# Redesigning a minibinder against an AMP-binding enzyme

The target is an AMP-binding enzyme from *Kutzneria buriramensis*, possibly a single domain of it.

Target sequence: MSVALKIPSVLTMLRLTAQRYPKIVAVKDTYRKLTYESLLDEVRRLASYLRDLGVRPGTLVASCLPRGVAAVVTQAAVFTAGAVHVPIDADHPDELVSRLLDGVNARYLVVERERRVIGDVRQIAFGAPGIDESSPDEA

Starting binder: MAKLSEKELKELVKKIAERSVDFAKAISGGDDDFDEEGLKKILKEIIYKNFKRRKKLSKKEVKKSLKKIEEKFPNNISASYVKEYIANNYGFLD

The two are predicted to dock like this:
């Protein structure tokens, strides 16, 4: 795709970092910490799941997640899938979230828990069992 | 984005750029000391153009932005992730 520019994919760059520093903590929040190898594994699984749901390069994938492990994993997975990440503050009321999703025409929303949003929006619960069952993708 | 006001659009673009640079720093394996605001500014410009124009950006425009980042942030891993974002999202709105 961008072979002429020789820009490695986000997954490739994350894979190389995880090879060098597999046990170093890459991201943490109050509940969790992930090493680079664990981060890579979760990123691959979520990216594969997103693609199975129809996410393609250029697809808009929104998230409504607080800062922390879930937000980082989601952004990395959206990048890995070649999609466009649209972060929405988790503290926004559901009506504002709906307006923002409609305004950018985003049909995918990654959340910790389902939001009351209007429209044709596929909500993806972070940590859902289907995500854990997805095979990791290689970039 | 027919429904978003100019103010709402600029805030969304700012958030996308902030989260993209924060992400790039988080996964680059270190706390690089570089001109983060300069990188965000380049990223905000191309994201905003794409949203506002409601048309694909030209390949020339995308390559110009990538070259500008490479010139200002040579060998910077965080900037490399941002270049990947730009390259993959060329024309990401209709």

All structures and outcomes described here are computed predictions, and none comes from an experiment.

## Trial 1: Lys15His

Lys15, in the binder's first helix, lies against target Asp89 and forms a salt bridge with it. Swapping it for histidine is expected to enhance affinity greatly, and this design becomes the incumbent. His15 rests against the target's Pro87, Ile88 and Asp89 and hydrogen-bonds to the Asp89 backbone. A compact ring fitted to this stretch is probably worth more than a charge pair on a flexible chain.

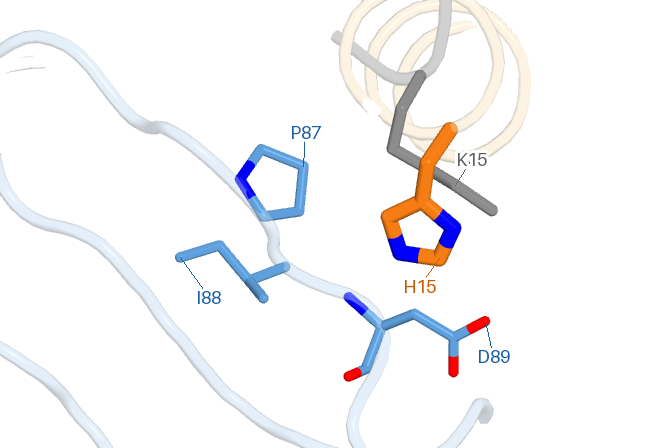
Lys15His beside target Pro87, Ile88 and Asp89, with the old side chain gray, the new one orange and target residues blue. Each close-up shows one of several predicted models, with close polar atoms joined by dashes; the description keeps to bonds found in a majority of the models.

## Trial 2: Ile27Val

Binder Ile27, also in helix 1, only grazes target Tyr36, Leu39 and Val72. Valine is predicted to be neutral, so the incumbent stays. It skims the same residues, suggesting that the missing methyl group contributed little.

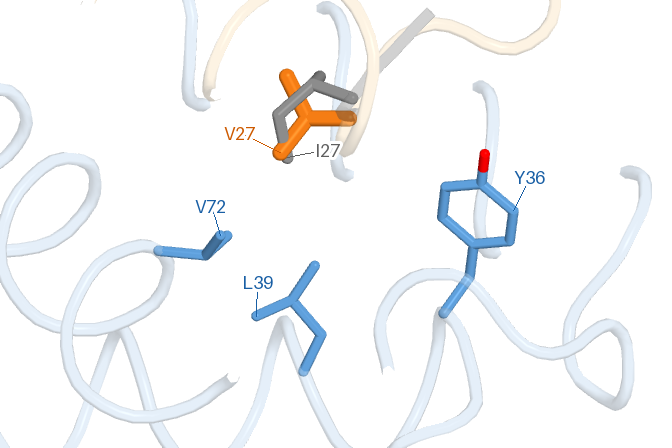
Ile27Val with target Tyr36, Leu39 and Val72.

## Trial 3: Arg54Lys, Leu66Met and Glu84Arg

The binder's loop residue Arg54 brushes target Gly103. Its Leu66, in helix 3, touches target Ile7, and its Glu84, in helix 4, covers Ile7, Ser9 and Val10. Together the swaps leave the prediction about level and are not kept. Lys54 has no stable partner, Met66 additionally reaches target Leu5, and Arg84 keeps the glutamate's neighbours. Those neighbours are uncharged, which may explain why charge reversal is tolerated.

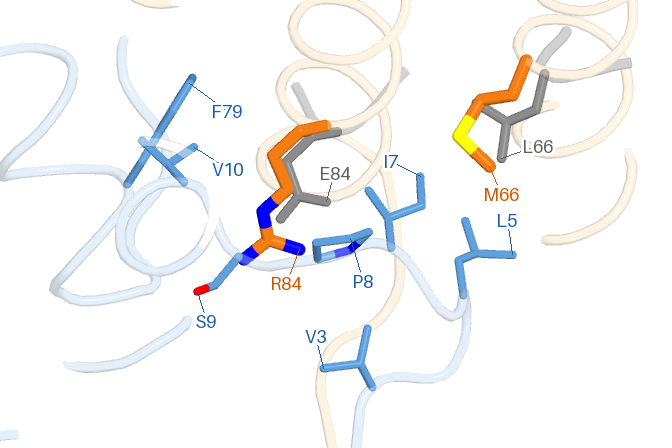
Glu84Arg and Leu66Met near target Leu5, Ile7, Ser9 and Val10.

## Trial 4: Ala2Ser, His15Lys and Tyr81Phe

Binder Ala2, in the opening loop, touches target Asp102 and hydrogen-bonds to it through the backbone. His15 holds the target's Pro87–Asp89 stretch, and Tyr81, in helix 4, leans on target Val10 and Met13. The modelled interaction gets much weaker, and the swaps are dropped. Ser2 hardly meets Asp102, Lys15 retains only Pro87, and Phe81 only Met13. Undoing trial 1 is a likely cause, though the other swaps could contribute.

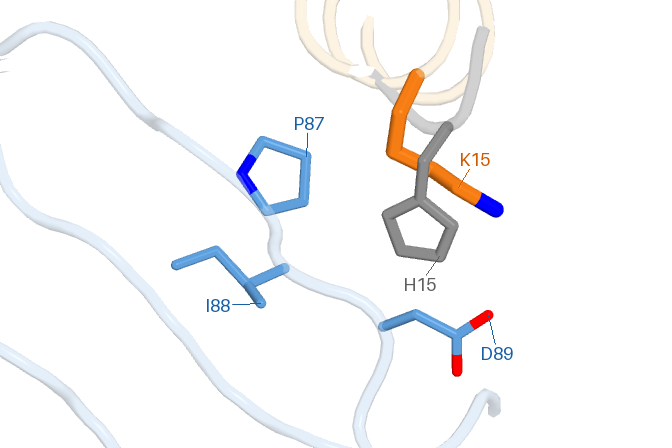
His15Lys with target Pro87, Ile88 and Asp89.

## Trial 5: Ala2Ser

Here binder Ala2, the neighbour of target Asp102, is changed alone. The design scores about the same, and the incumbent stands. Ser2 makes its own hydrogen bond to Asp102, perhaps just replacing one polar contact with another. Serine by itself therefore does not account for trial 4.

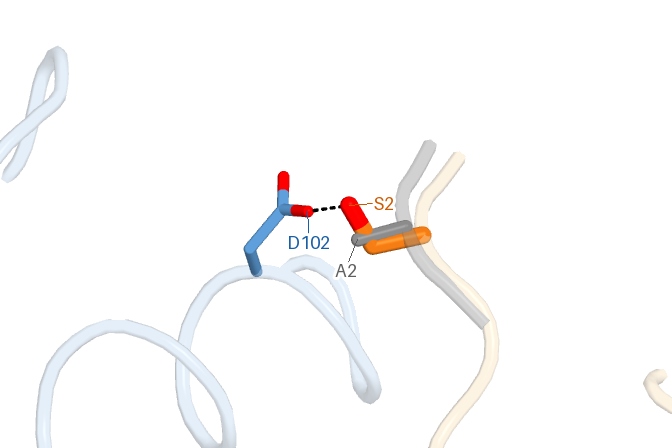
Ala2Ser beside target Asp102.

## Trial 6: Tyr81Ile

Isoleucine replaces the binder ring that lies on target Val10 and Met13. Predicted affinity hardly moves, and tyrosine stays. Ile81 keeps Met13 but loses Val10, while binder Ile27 picks up target Leu14. Phe81 lost the same contact in trial 4, so suspicion for that decline falls more heavily on Lys15.

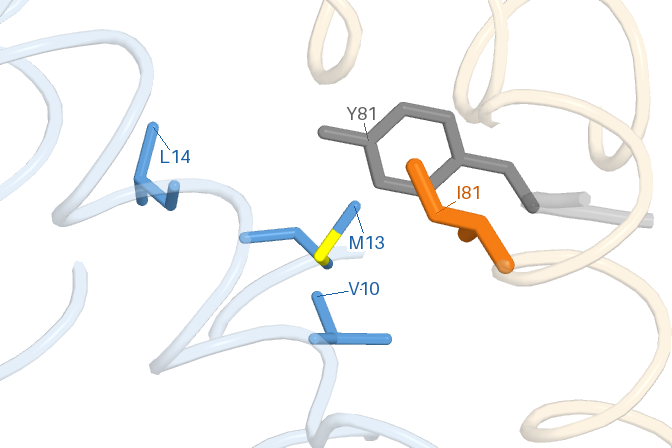
Tyr81Ile with target Val10, Met13 and Leu14.

## Trial 7: Phe23Trp and Ile27Leu

Binder Phe23, in helix 1, sits among target Val10, Val72, Gln75 and Ala76, while Ile27 lies near Val72. The pair is predicted to be neutral and is not adopted. Trp23 trades Ala76 for Phe79, and Leu27 settles onto Val72. This largely nonpolar surface seems to accept a bigger ring without rewarding it.

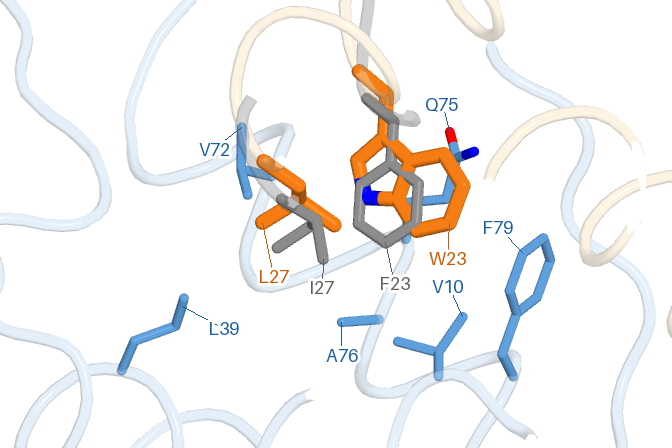
Phe23Trp and Ile27Leu among target Val10, Val72, Gln75, Ala76 and Phe79.

## Trial 8: Glu84Leu

Binder Glu84 lies across target Ile7, Ser9 and Val10. With leucine there, the design comes out level with the incumbent, which remains. Leu84 keeps these contacts and adds target Met13, although binder Leu66 slips off Ile7. Removing the charge and adding hydrophobic contact is apparently not enough.

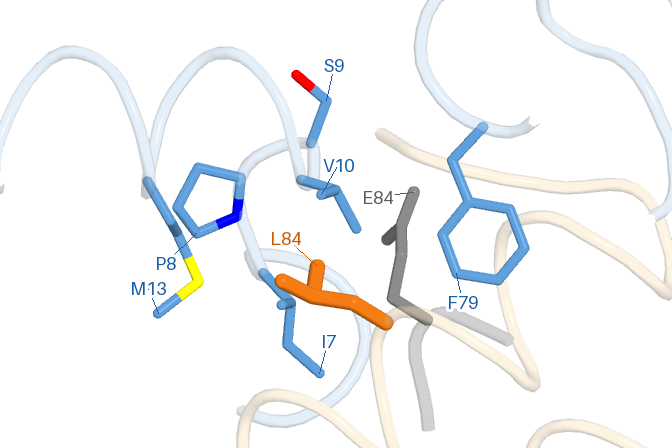
Glu84Leu with target Ile7, Ser9, Val10 and Met13.

## Trial 9: Glu84Ala

The same binder glutamate, over target Ile7, Ser9 and Val10, is now cut back to a methyl group. Alanine comes out ahead in the prediction and joins the incumbent. It only skims the target's Ile7–Val10 segment and Met13, so added contact cannot explain the gain. Since neither leucine nor the arginine combination helped, small size may be what matters, perhaps letting helix 4 sit more comfortably.

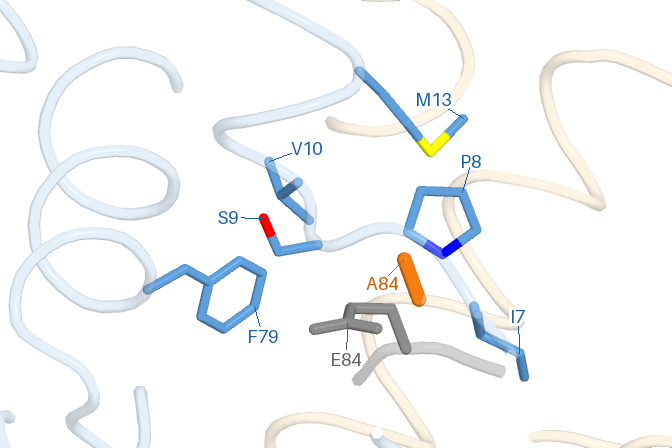
Glu84Ala with target Ile7, Pro8, Ser9, Val10 and Met13.

## Trial 10: Ala2Asp, Ser5Thr and Ser80Glu

Binder Ala2 now has no lasting target contact. Ser5, in the same loop, brushes target Arg99, and Ser80, in helix 4, brushes Met13. The swaps make no clear difference to the score and are set aside. Asp2 grazes target Asp102 and Gly103, while Thr5 and Glu80 remain as marginal as the serines. These positions probably lie too far out to matter much.

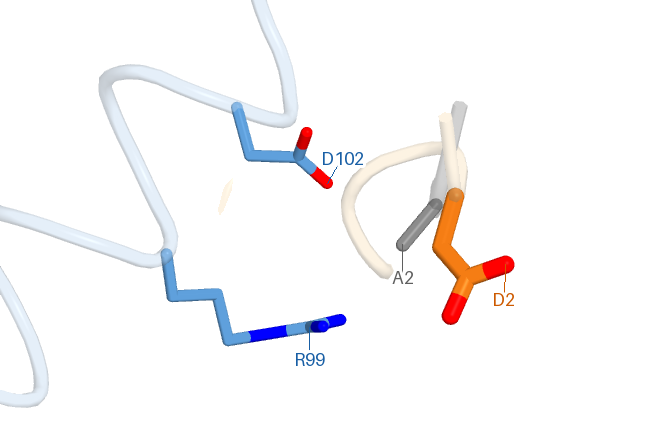
Ala2Asp near target Arg99 and Asp102.

## Trial 11: Ala2Ser, His15Lys and Arg19Tyr

Binder Ala2 is free of the target, and His15 lies along target Pro87–Asp89. Arg19, in helix 1, hydrogen-bonds to the backbone of target Leu65 and touches Pro87 and the like-charged Arg67. This combination is expected to reduce affinity, so the incumbent holds. Ser2 just reaches target Gly103, Lys15 makes a salt bridge with Asp89 but loses the ring's contacts, and Tyr19 keeps only Pro87. Relieving the charge repulsion seemingly fails to repay the lost backbone hydrogen bonds, though the swaps' effects cannot be separated.

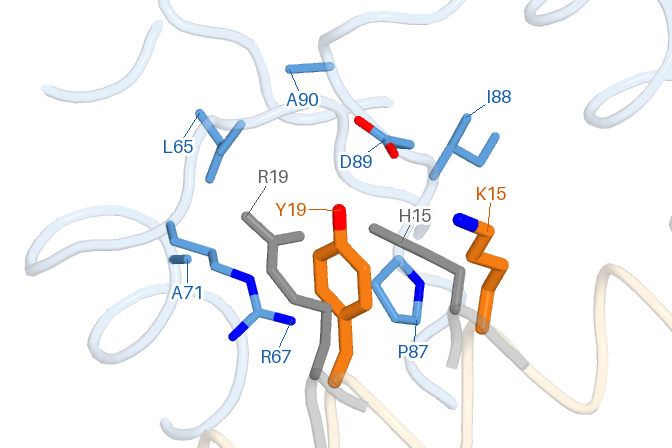
Arg19Tyr and His15Lys near target Leu65, Arg67, Pro87, Ile88 and Asp89.

## Trial 12: Ile16Leu

Binder Ile16, in helix 1, rests on Pro87 in a target strand. Its isomer leucine is inferior by the score and is discarded. Leu16 touches both Val86 and Pro87, so lost contact is not the explanation. Isoleucine branches closer to the backbone, and that shape may fit better.

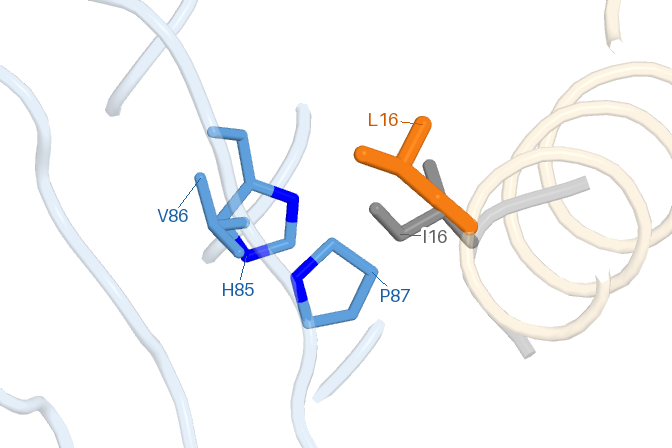
Ile16Leu with target His85, Val86 and Pro87.

## Trial 13: Leu4Val and Ile27Val

The binder's loop residue Leu4 touches target Leu100 and Gly103, and Ile27 now makes a backbone hydrogen bond to target Tyr36. With two valines the modelled interaction gets stronger, and both are carried forward. Val4 keeps only Leu100, Val27 preserves the hydrogen bond, and binder Glu8 gains target Leu96. A shorter residue 4 may let the start of helix 1 settle closer. Ile27Val was neutral in trial 2, but in an earlier design, so the credit remains uncertain.

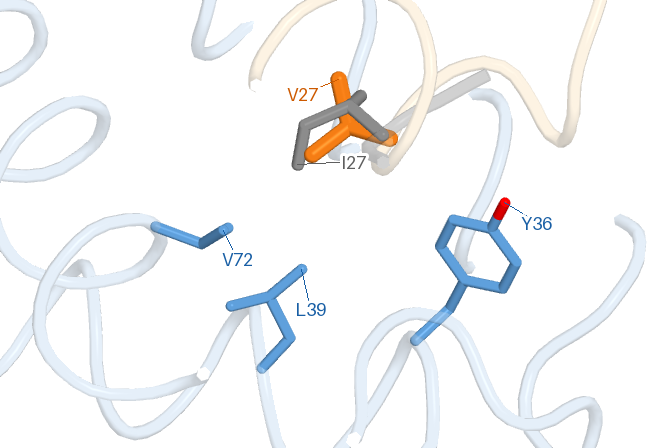
Ile27Val with target Tyr36, Leu39 and Val72.

## Trial 14: Leu12Phe, Ser20Tyr and Leu93Pro

In the binder's first helix, Leu12 touches target Leu100 and Ser20 scarcely reaches Gln75. Leu93, in the tail, has no steady partner. The set is predicted to be beneficial and becomes the incumbent.

Phe12 spans the target's hydrophobic Val86, Ile88, Leu100 and Val104. Tyr20 lies against Gln75, Phe79 and Pro87 and hydrogen-bonds to the His85 backbone. Binder Tyr85 also gains contact with target Val10 and a hydrogen bond to Gln75, while Pro93 stays clear of the interface. The new rings plausibly fill vacant space, although neither is tested alone.

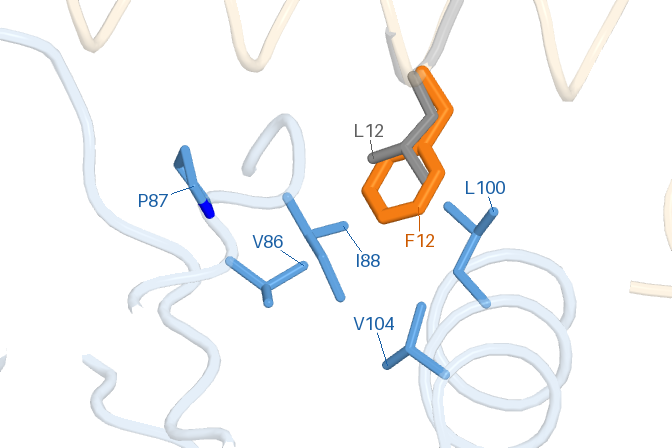
Leu12Phe among target Val86, Pro87, Ile88, Leu100 and Val104.

## Trial 15: Lys83Phe

Binder Lys83, in helix 4, lies against target Ile7. Phenylalanine comes out far behind in the prediction and is rejected. The ring finds no stable contact and the binder shifts. Its Leu66 leaves target Ile7, its Phe23 leaves Val72, and its Val27 loses the bond to Tyr36, with some new contacts forming elsewhere. Lysine's slender, flexible chain may fit where a rigid ring cannot.

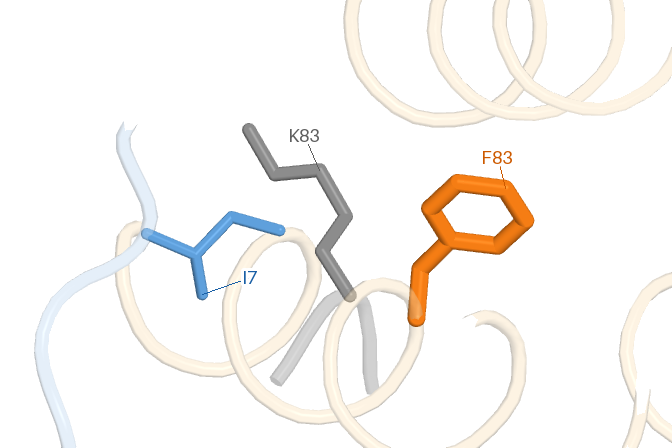
Lys83Phe near target Ile7.

## Trial 16: Arg19Ser, Gly29Ala and Asn50Arg

Binder Arg19 engages target Leu65, Arg67 and Pro87. Gly29, in a loop, makes a backbone hydrogen bond to target Tyr36, and Asn50, in helix 2, has no regular partner. The swaps are predicted to be deleterious and are not retained. Ser19 keeps only Pro87, Ala29 gives up the hydrogen bond and touches target Tyr21, and Arg50 grazes target Leu60. As in trial 11, losing the arginine accompanies a decline, but losing glycine's backbone freedom could also be responsible.

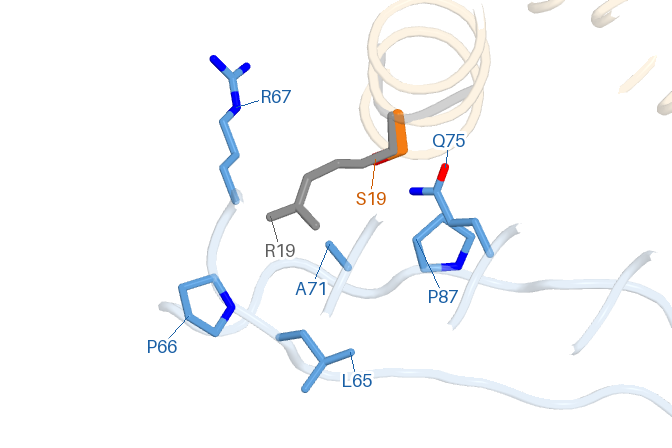
Arg19Ser near target Leu65, Arg67 and Pro87.

## Trial 17: Ile16Thr

Threonine replaces binder Ile16 on target Pro87, keeping the early branch in a smaller, polar side chain. The modelled interaction gets weaker, so isoleucine stays. Thr16 still touches Pro87, but binder Phe12 loses target Val104. Taken with trial 12, this suggests that the site needs both isoleucine's shape and its nonpolar bulk.

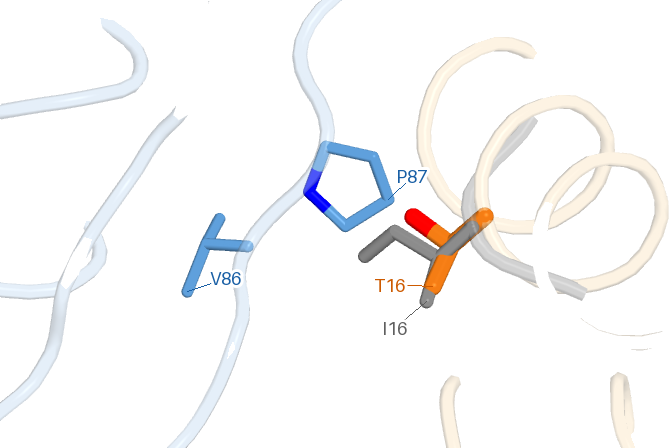
Ile16Thr with target Val86 and Pro87.

## Trial 18: Phe12Leu, Tyr20Gln and Val27Ile

Binder Phe12 covers the patch around target Leu100, and Tyr20 meets Gln75, Phe79, Pro87 and the His85 backbone. Val27 touches target Leu14 and bonds to Tyr36. The new design is inferior by the score, leaving the incumbent in place. Leu12 merely skims the patch, Gln20 offers only a hydrogen bond to Gln75, and Ile27 keeps Tyr36 but loses Leu14. Binder Tyr85 also loses its recent gains. This supports the reading of trial 14 without showing which ring matters more.

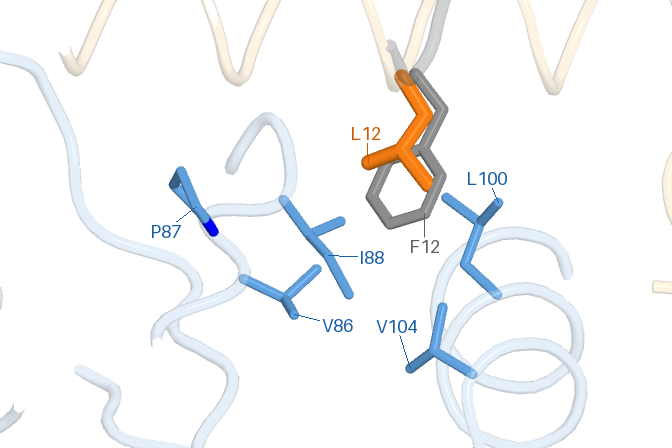
Phe12Leu among target Val86, Pro87, Ile88, Leu100 and Val104.

## The resulting design

The best design is that of trial 14, carrying Leu4Val, Leu12Phe, Lys15His, Ser20Tyr, Ile27Val, Glu84Ala and Leu93Pro. It is far superior to the start by the score, and its interface is predicted with confidence.

Final binder: MAKVSEKELKEFVKHIAERYVDFAKAVSGGDDDFDEEGLKKILKEIIYKNFKRRKKLSKKEVKKSLKKIEEKFPNNISASYVKAYIANNYGFPD

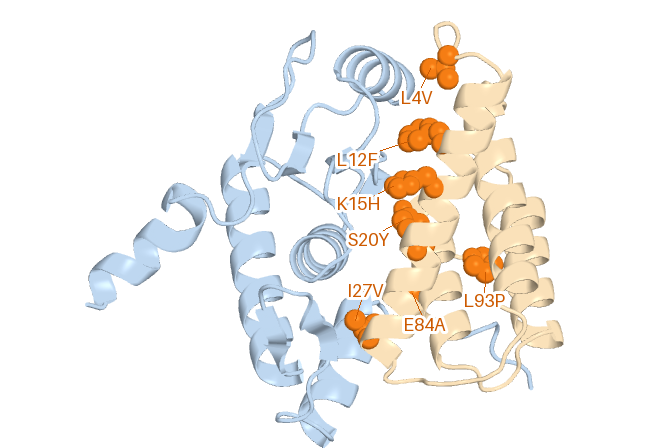
The whole final complex, with the target pale blue, the binder pale orange and side chains that differ from the start as orange spheres.

## What this target wants

The predictions favor a binder whose first helix fits closely around target Pro87. The clearest preferences are histidine at binder position 15, for packing and a hydrogen bond to the Asp89 backbone, and isoleucine at 16. Evidence from combined swaps also favors phenylalanine at 12 for the hydrophobic patch, tyrosine at 20 to reach the His85 backbone, and valines at 4 and 27. Arg19 and Gly29 appear worth keeping for their hydrogen bonds, and either large aromatic tried at 23 suits the surface around target Val72.

On helix 4, which faces target Ile7, Val10 and Met13, the predictions favor alanine at 84 and lysine at 83, with Tyr85 against target Phe79 and some freedom at 81. They disfavor lysine at 15, leucine or threonine at 16, and phenylalanine at 83. Swaps at peripheral binder positions 2, 5 and 80 offer little, and extra contact alone does not reliably raise predicted affinity.